User: The target is the acyl carrier protein of Owenweeksia hongkongensis: MSPAEVSEELLKFIQENLVDASLELTSKTDLHNVAGIDSMAMVEIILFIERKFGVSFSDDELNPKIFISVEVLSEAVLTHD

The starting binder is an antibody Fv: VH: QVQLVQSGAEVKKPGSSVKVSCKASGGSFYLFVISWVRQAPGQGLEWMGWILPILGKTNYAQKFQGRVIITADESSNTAYMELNSLKSEDTAVYYCAKEEVLEVQEDSTNSALVMDIWGQGTMVTVSS VL: DIVLTQTPLSLPVSLGDQASISCRSSQSLLFSKGRTNLHWYLQKPGQSPKLLIYKVSNRASGVPDRFSGSGSGTDFTLKISRVEAEDLGVYFCSQYRYGKPFTFGAGTKLELK

Here is the predicted structure of the unmutated complex.
């Protein structure tokens, strides 16, 4: 998977399912404070990552900091074993 | 598959507290989101709050803030809802429900968490 | 909070009738590409609610095709093409916009005339 592919898929999923239609999401958008992503939305994102990329985070890998932006989240996906 | 079994009916006095359990079986507690919903006799459904046990995160409806405590024990796959300072209007059936990811037409990019699996309900009666 | 208003509150029918139930939201529920977290449940007497329709128009597993959902923005409809005895009960719409509480409509009781 390329970095561009991961970021594009995450942006598409979050934009289309989890945020208001009026918000234009970018890879750097603050997911909590600007996009309004809550803990339930984080669960949807994690489960999407498992379905789409085959990546499963363990308990100790789950950290609110990986959800700062799509850019940070994409890096977490790409560097995962 | 996943099943939710709740604790038995309770009769309580005004001013007391109740703690209802909701045990999940047929899966792990990993990334479970458990919502609590109540229904007064002859009335509609009222969402109380949810918990994501793996992160210890909760969210409560404003109406119940300060009176409800939702917790979970991952080792027993059990969620709990405690309602304090009970009043007669708290007489209701209390449900737990698990959120499930449901896809539209097998499209992984078009999905939502939906309350798809419900416990059997726990009747709590508050009377003097 | 987003208020869901269901009409009618009671819907008397004969078996075999068509039935139509409205759910109106106090705010738009629209996400991009017309996606909306508006769901329908049926609660039969003495039972827990059961999911019928999710994301406006998608039938849950095992739900017969006589059930259909439609709508957009603030105005949503559940239709039953031919009511059967097992369809009797109370129908609830529900919604969730992330960052706001879940809410339910007050319910529509589908009952025999």

Where do they meet?

Reply: The site is mostly helical, with a hydrophobic patch of M40, V43, I46 and L47 bordered by E16, N17, D38, E44 and R51. Binder residues carry VH or VL, numbered sequentially along each chain; unprefixed residues are the target's. All structures and binding effects here are predictions, not measurements.

User: Round 1 changes I to P at VH position 54 and F to I at VL position 31. What happens?

Reply: VH I54 touches D59 and L62; VL F31 covers N17, L18 and V19. Predicted binding is about unchanged, so the start remains the working design. Proline only grazes D59 and isoleucine keeps just N17, suggesting some tolerance at both positions.

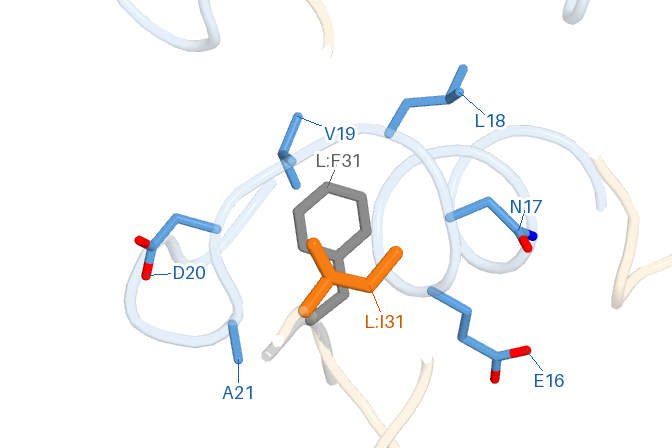
F to I at VL position 31, old side chain gray and new orange, with target N17, L18 and V19 in blue. Here and below, any dashes link polar atoms that lie close in one sampled model; the text counts only contacts that most of the models share.

User: What about Y to N at VH position 30 and V to I at VH position 101?

Reply: VH Y30 hydrogen-bonds to the F57 backbone, and VH V101 touches L47. The pair is expected to reduce affinity sharply. Isoleucine adds R51, but asparagine loses the backbone bond, which may matter more.

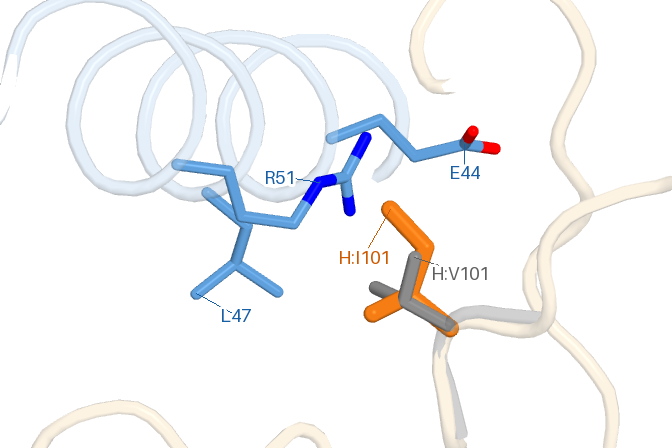
V to I at VH position 101, near target E44, L47 and R51.

User: And L to K at VH position 31, with S to Q at VL position 32?

Reply: VH L31 rests against I46 and L47; VL S32 bonds to the Q15 backbone. The computed effect is roughly neutral. Glutamine adds backbone bonds to E16 and V19, perhaps offsetting lost hydrophobic contact, while lysine takes over the F57 bond from VH Y30.

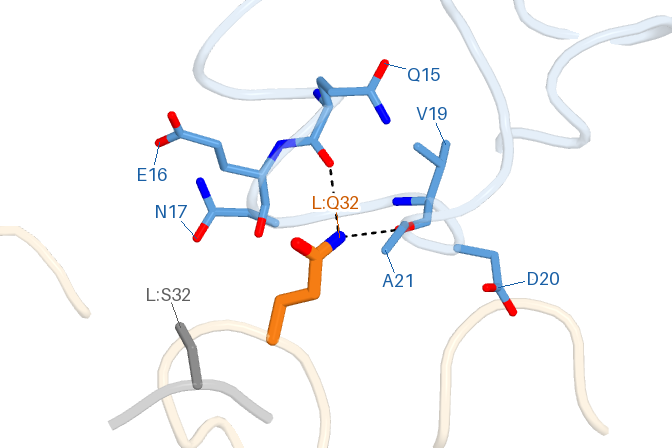
S to Q at VL position 32, near target Q15, E16 and V19, with the old binder overlaid on the new pose.

User: Round 4 pairs Y to S at VH position 30 with N to I at VH position 110.

Reply: VH Y30 bonds to F57, while VH N110 brushes N17. Predicted binding is much weaker. Serine has no lasting contact and isoleucine only skims E16 and N17, so nothing seems to replace the tyrosine's hold.

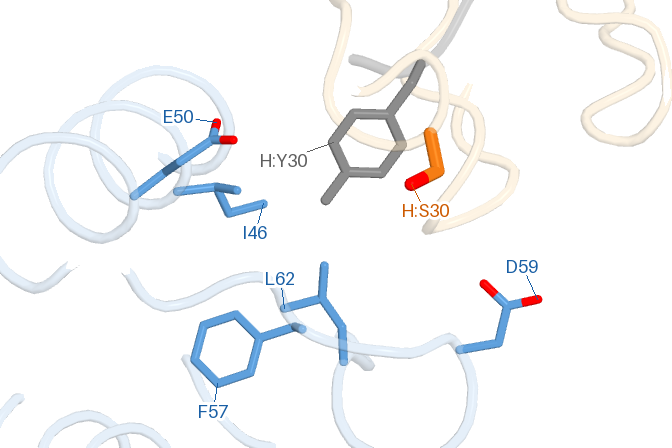
Y to S at VH position 30, near target F57 and D59.

User: How about Y to P at VH position 30 and E to V at VH position 99?

Reply: VH Y30 has its F57 bond, and VH E99 lies against M40. This is computed to be unfavorable. Neither replacement steadily touches the target, so either loss could be responsible.

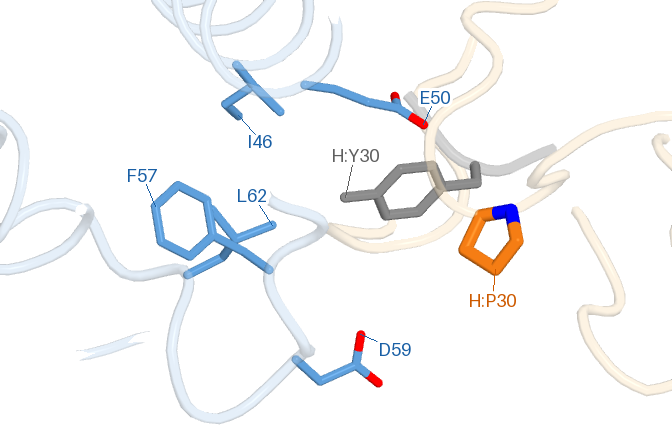
Y to P at VH position 30, near target F57 and D59.

User: What follows from I to L at VH position 54 and Y to H at VL position 98?

Reply: VH I54 meets D59 and L62; VL Y98 touches L18, D38, M40 and A41 and hydrogen-bonds to E44. Expected affinity hardly moves. Leucine contacts I46 and L62, and histidine bonds to the G36 backbone. The contacts don't explain why losing so much costs so little.

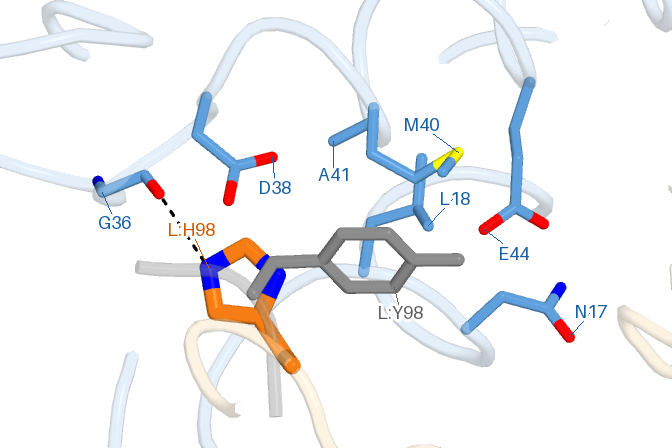
Y to H at VL position 98, near target G36, D38 and E44.

User: Round 7 has Y to I at VH position 30 and T to I at VH position 109.

Reply: VH Y30 bonds to F57; VH T109 touches F48 and bonds through its backbone to N17. The mutations are predicted to impair binding. VH I109 adds K12, F13 and E16, but VH I30 merely leans on D59, and VH S111 loses its hydrogen bonds. The extra packing apparently cannot compensate.

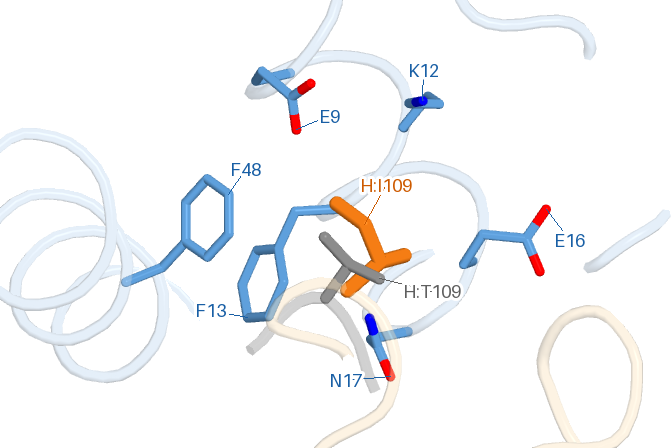
T to I at VH position 109, near target K12, F13 and F48.

User: And K to T at VH position 57, with F to Y at VL position 31?

Reply: VH K57 touches S39, and VL F31 spans N17 to V19. The pair is expected to enhance affinity and becomes the working design. Threonine hydrogen-bonds to S39, while tyrosine keeps the ring's contacts. A short hydroxyl side chain plausibly suits that serine, though neither mutation is tested alone.

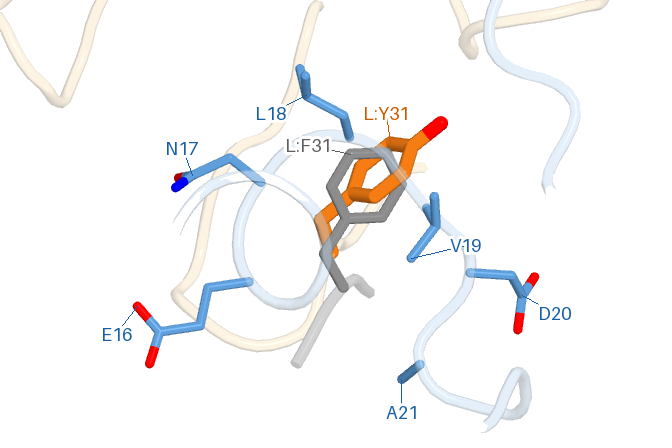
F to Y at VL position 31, near target N17, L18 and V19.

User: What about L to V at VH position 52 and V to Q at VH position 101?

Reply: VH L52 now touches S39 and V43, and VH V101 touches L47. Predicted binding is stronger, and both mutations carry forward. Those contacts persist, and glutamine adds a hydrogen bond to R51. Its length and polar tip may suit the patch's edge, although the smaller valine could also contribute.

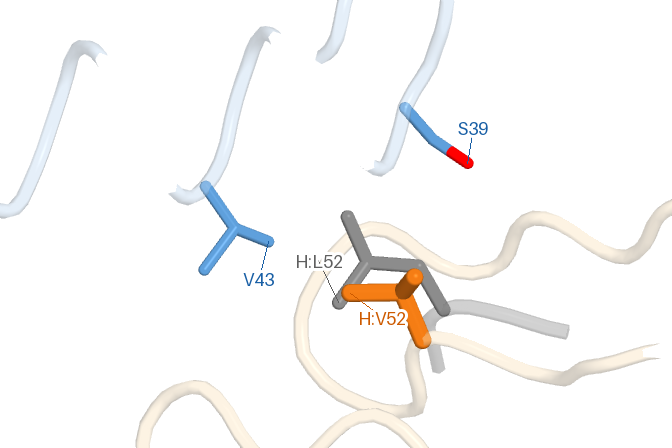
L to V at VH position 52, near target S39 and V43.

User: Round 10 brings I to L at VH position 54 and Q to Y at VH position 101.

Reply: VH I54 contacts D59 and L62; VH Q101 touches L47 and bonds to R51. Predicted binding stays level, so neither is kept. Leucine has the same partners, while tyrosine lies across E44, L47, F48 and R51, perhaps trading the hydrogen bond for equivalent packing.

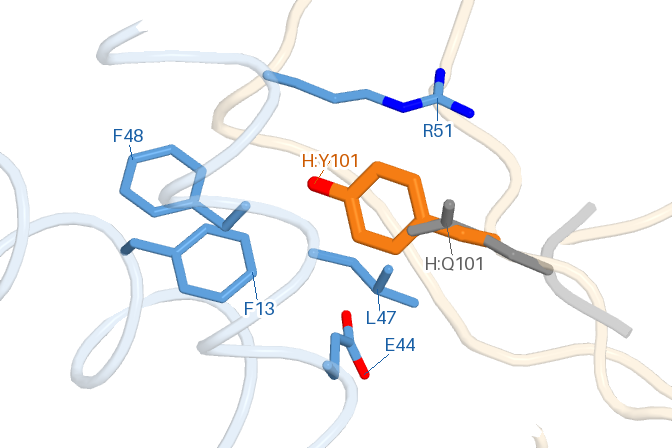
Q to Y at VH position 101, near target L47, F48 and R51.

User: How about L to I at VH position 31 and K to N at VL position 33?

Reply: VH L31 touches I46 and L47; VL K33 contacts E16 near the similarly charged K12. Little change in affinity is expected. Isoleucine shifts to V43, while asparagine keeps E16, removes the charge and bonds to N17. The effects may be small or may cancel.

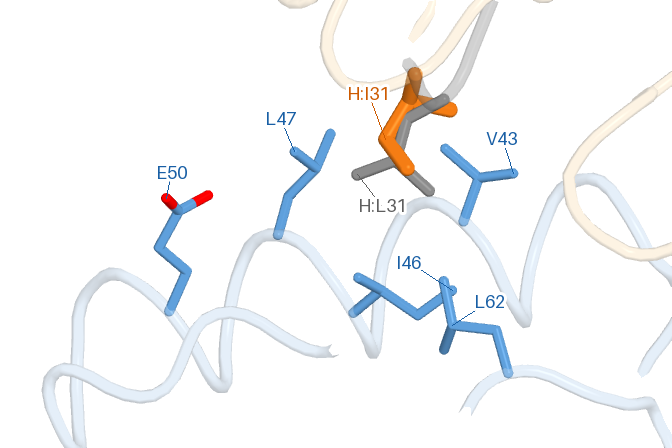
L to I at VH position 31, near target V43, I46 and L47.

User: And I to V at VH position 54, with R to T at VL position 35?

Reply: VH I54 touches D59 and L62; VL R35 hydrogen-bonds to N17 and forms a salt bridge with E44. This round is computed to be unfavorable. Valine retains its partners, but threonine only brushes E16 and N17, making the lost arginine the likelier cause.

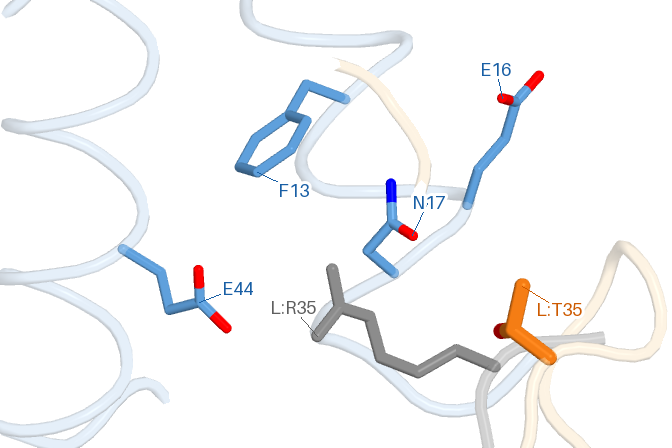
R to T at VL position 35, near target E16, N17 and E44.

User: Round 13 changes S to G at VH position 111 and L to R at VH position 113.

Reply: VH S111 grazes E44, and VH L113 sits against M40, V43 and E44. The pair is predicted to impair binding severely. Glycine makes no lasting contact, and arginine loses V43. Glycine might loosen the loop, but these contacts alone don't explain so large a drop.

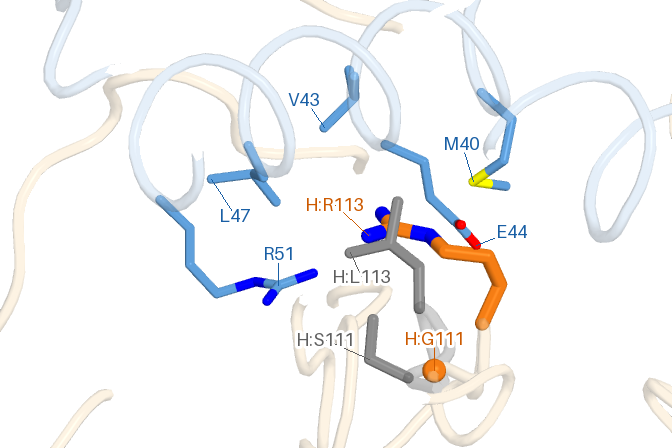
S to G at VH position 111 and L to R at VH position 113, near target M40, V43 and E44.

User: What of S to N at VH position 111 and K to R at VL position 33?

Reply: VH S111 skims E44, and VL K33 contacts E16 near K12. The computed result is essentially unchanged. Asparagine lightly touches E44 and R51. Arginine gains a salt bridge to E16 but stays near K12, possibly limiting the benefit.

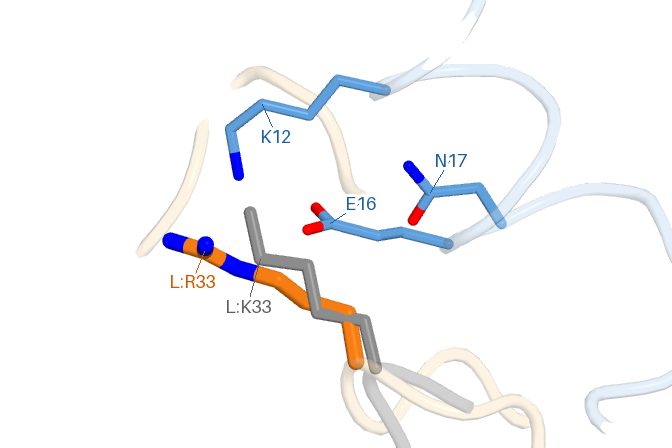
K to R at VL position 33, near target K12 and E16.

User: And S to Y at VH position 108, with L to R at VH position 113?

Reply: VH S108 touches R51; VH L113 meets M40, V43 and E44. Predicted binding is similar, and the working design stands. Tyrosine spreads over F48, R51 and K52, while arginine again loses V43. Either tyrosine offsets a cost of arginine, or glycine drives much of the drop in round 13.

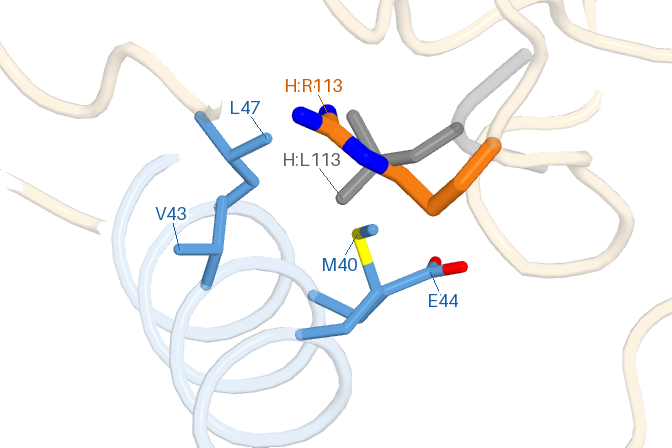
L to R at VH position 113, near target M40, V43 and E44.

User: Round 16 pairs L to F at VH position 55 with Y to R at VL position 98.

Reply: VH L55 touches M42, L62 and N63; VL Y98 contacts L18, M40 and A41 and bonds to E44. The mutations are predicted to improve binding and are kept. Phenylalanine rests on S39, M42 and P64. Arginine forms salt bridges with D38 and E44 and bonds to the L18 backbone. Positive charge likely suits these acids, though the ring may share the credit.

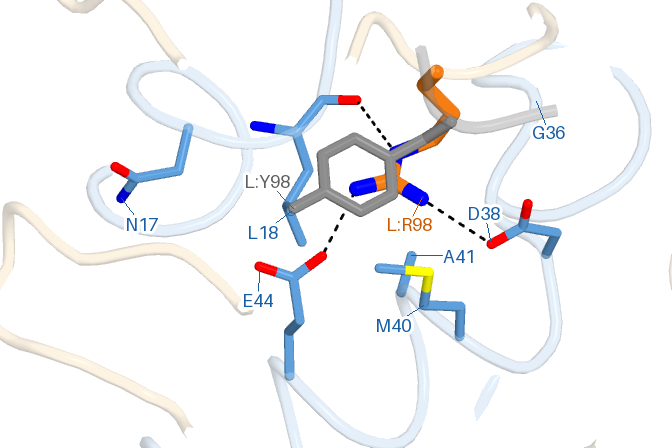
Y to R at VL position 98, near target L18, D38 and E44.

User: Which design is best overall?

Reply: The working design after round 16, whose predicted binding is far stronger than the start's. It carries the new VH V52, VH F55, VH T57, VH Q101, VL Y31 and VL R98.

Its sequence is: VH: QVQLVQSGAEVKKPGSSVKVSCKASGGSFYLFVISWVRQAPGQGLEWMGWIVPIFGTTNYAQKFQGRVIITADESSNTAYMELNSLKSEDTAVYYCAKEEQLEVQEDSTNSALVMDIWGQGTMVTVSS VL: DIVLTQTPLSLPVSLGDQASISCRSSQSLLYSKGRTNLHWYLQKPGQSPKLLIYKVSNRASGVPDRFSGSGSGTDFTLKISRVEAEDLGVYFCSQYRRGKPFTFGAGTKLELK

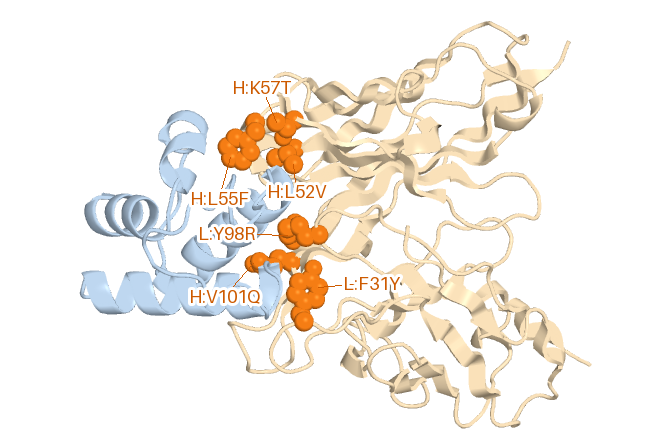
The final complex, with the target pale blue, the binder pale orange and side chains that differ from the start as orange spheres.

User: What does this target want from a binder?

Reply: The predictions favor a hydrophobic center with a polar rim. VH V33, VH W50, VH L113, VL Y96 and VL F102 surround M40, with VH L31 on I46 and an aromatic VH F55 near M42 and P64. Basic side chains face the acids: VL R98 at D38 and E44, VL R97 at D20 and VL R35 at E16. Polar partners serve S39, through VH T57, and R51, through VH Q101 and VH E103. Because mutations come in pairs, each individual preference is an inference.

The predictions also favor keeping VH Y30, which reaches the F57 backbone; every pair replacing it is computed to be unfavorable. They argue against shortening VL R35 to threonine and against combining VH G111 with VH R113. Extra contact alone, as with tyrosine at VH position 101 or 108, does not ensure stronger predicted binding.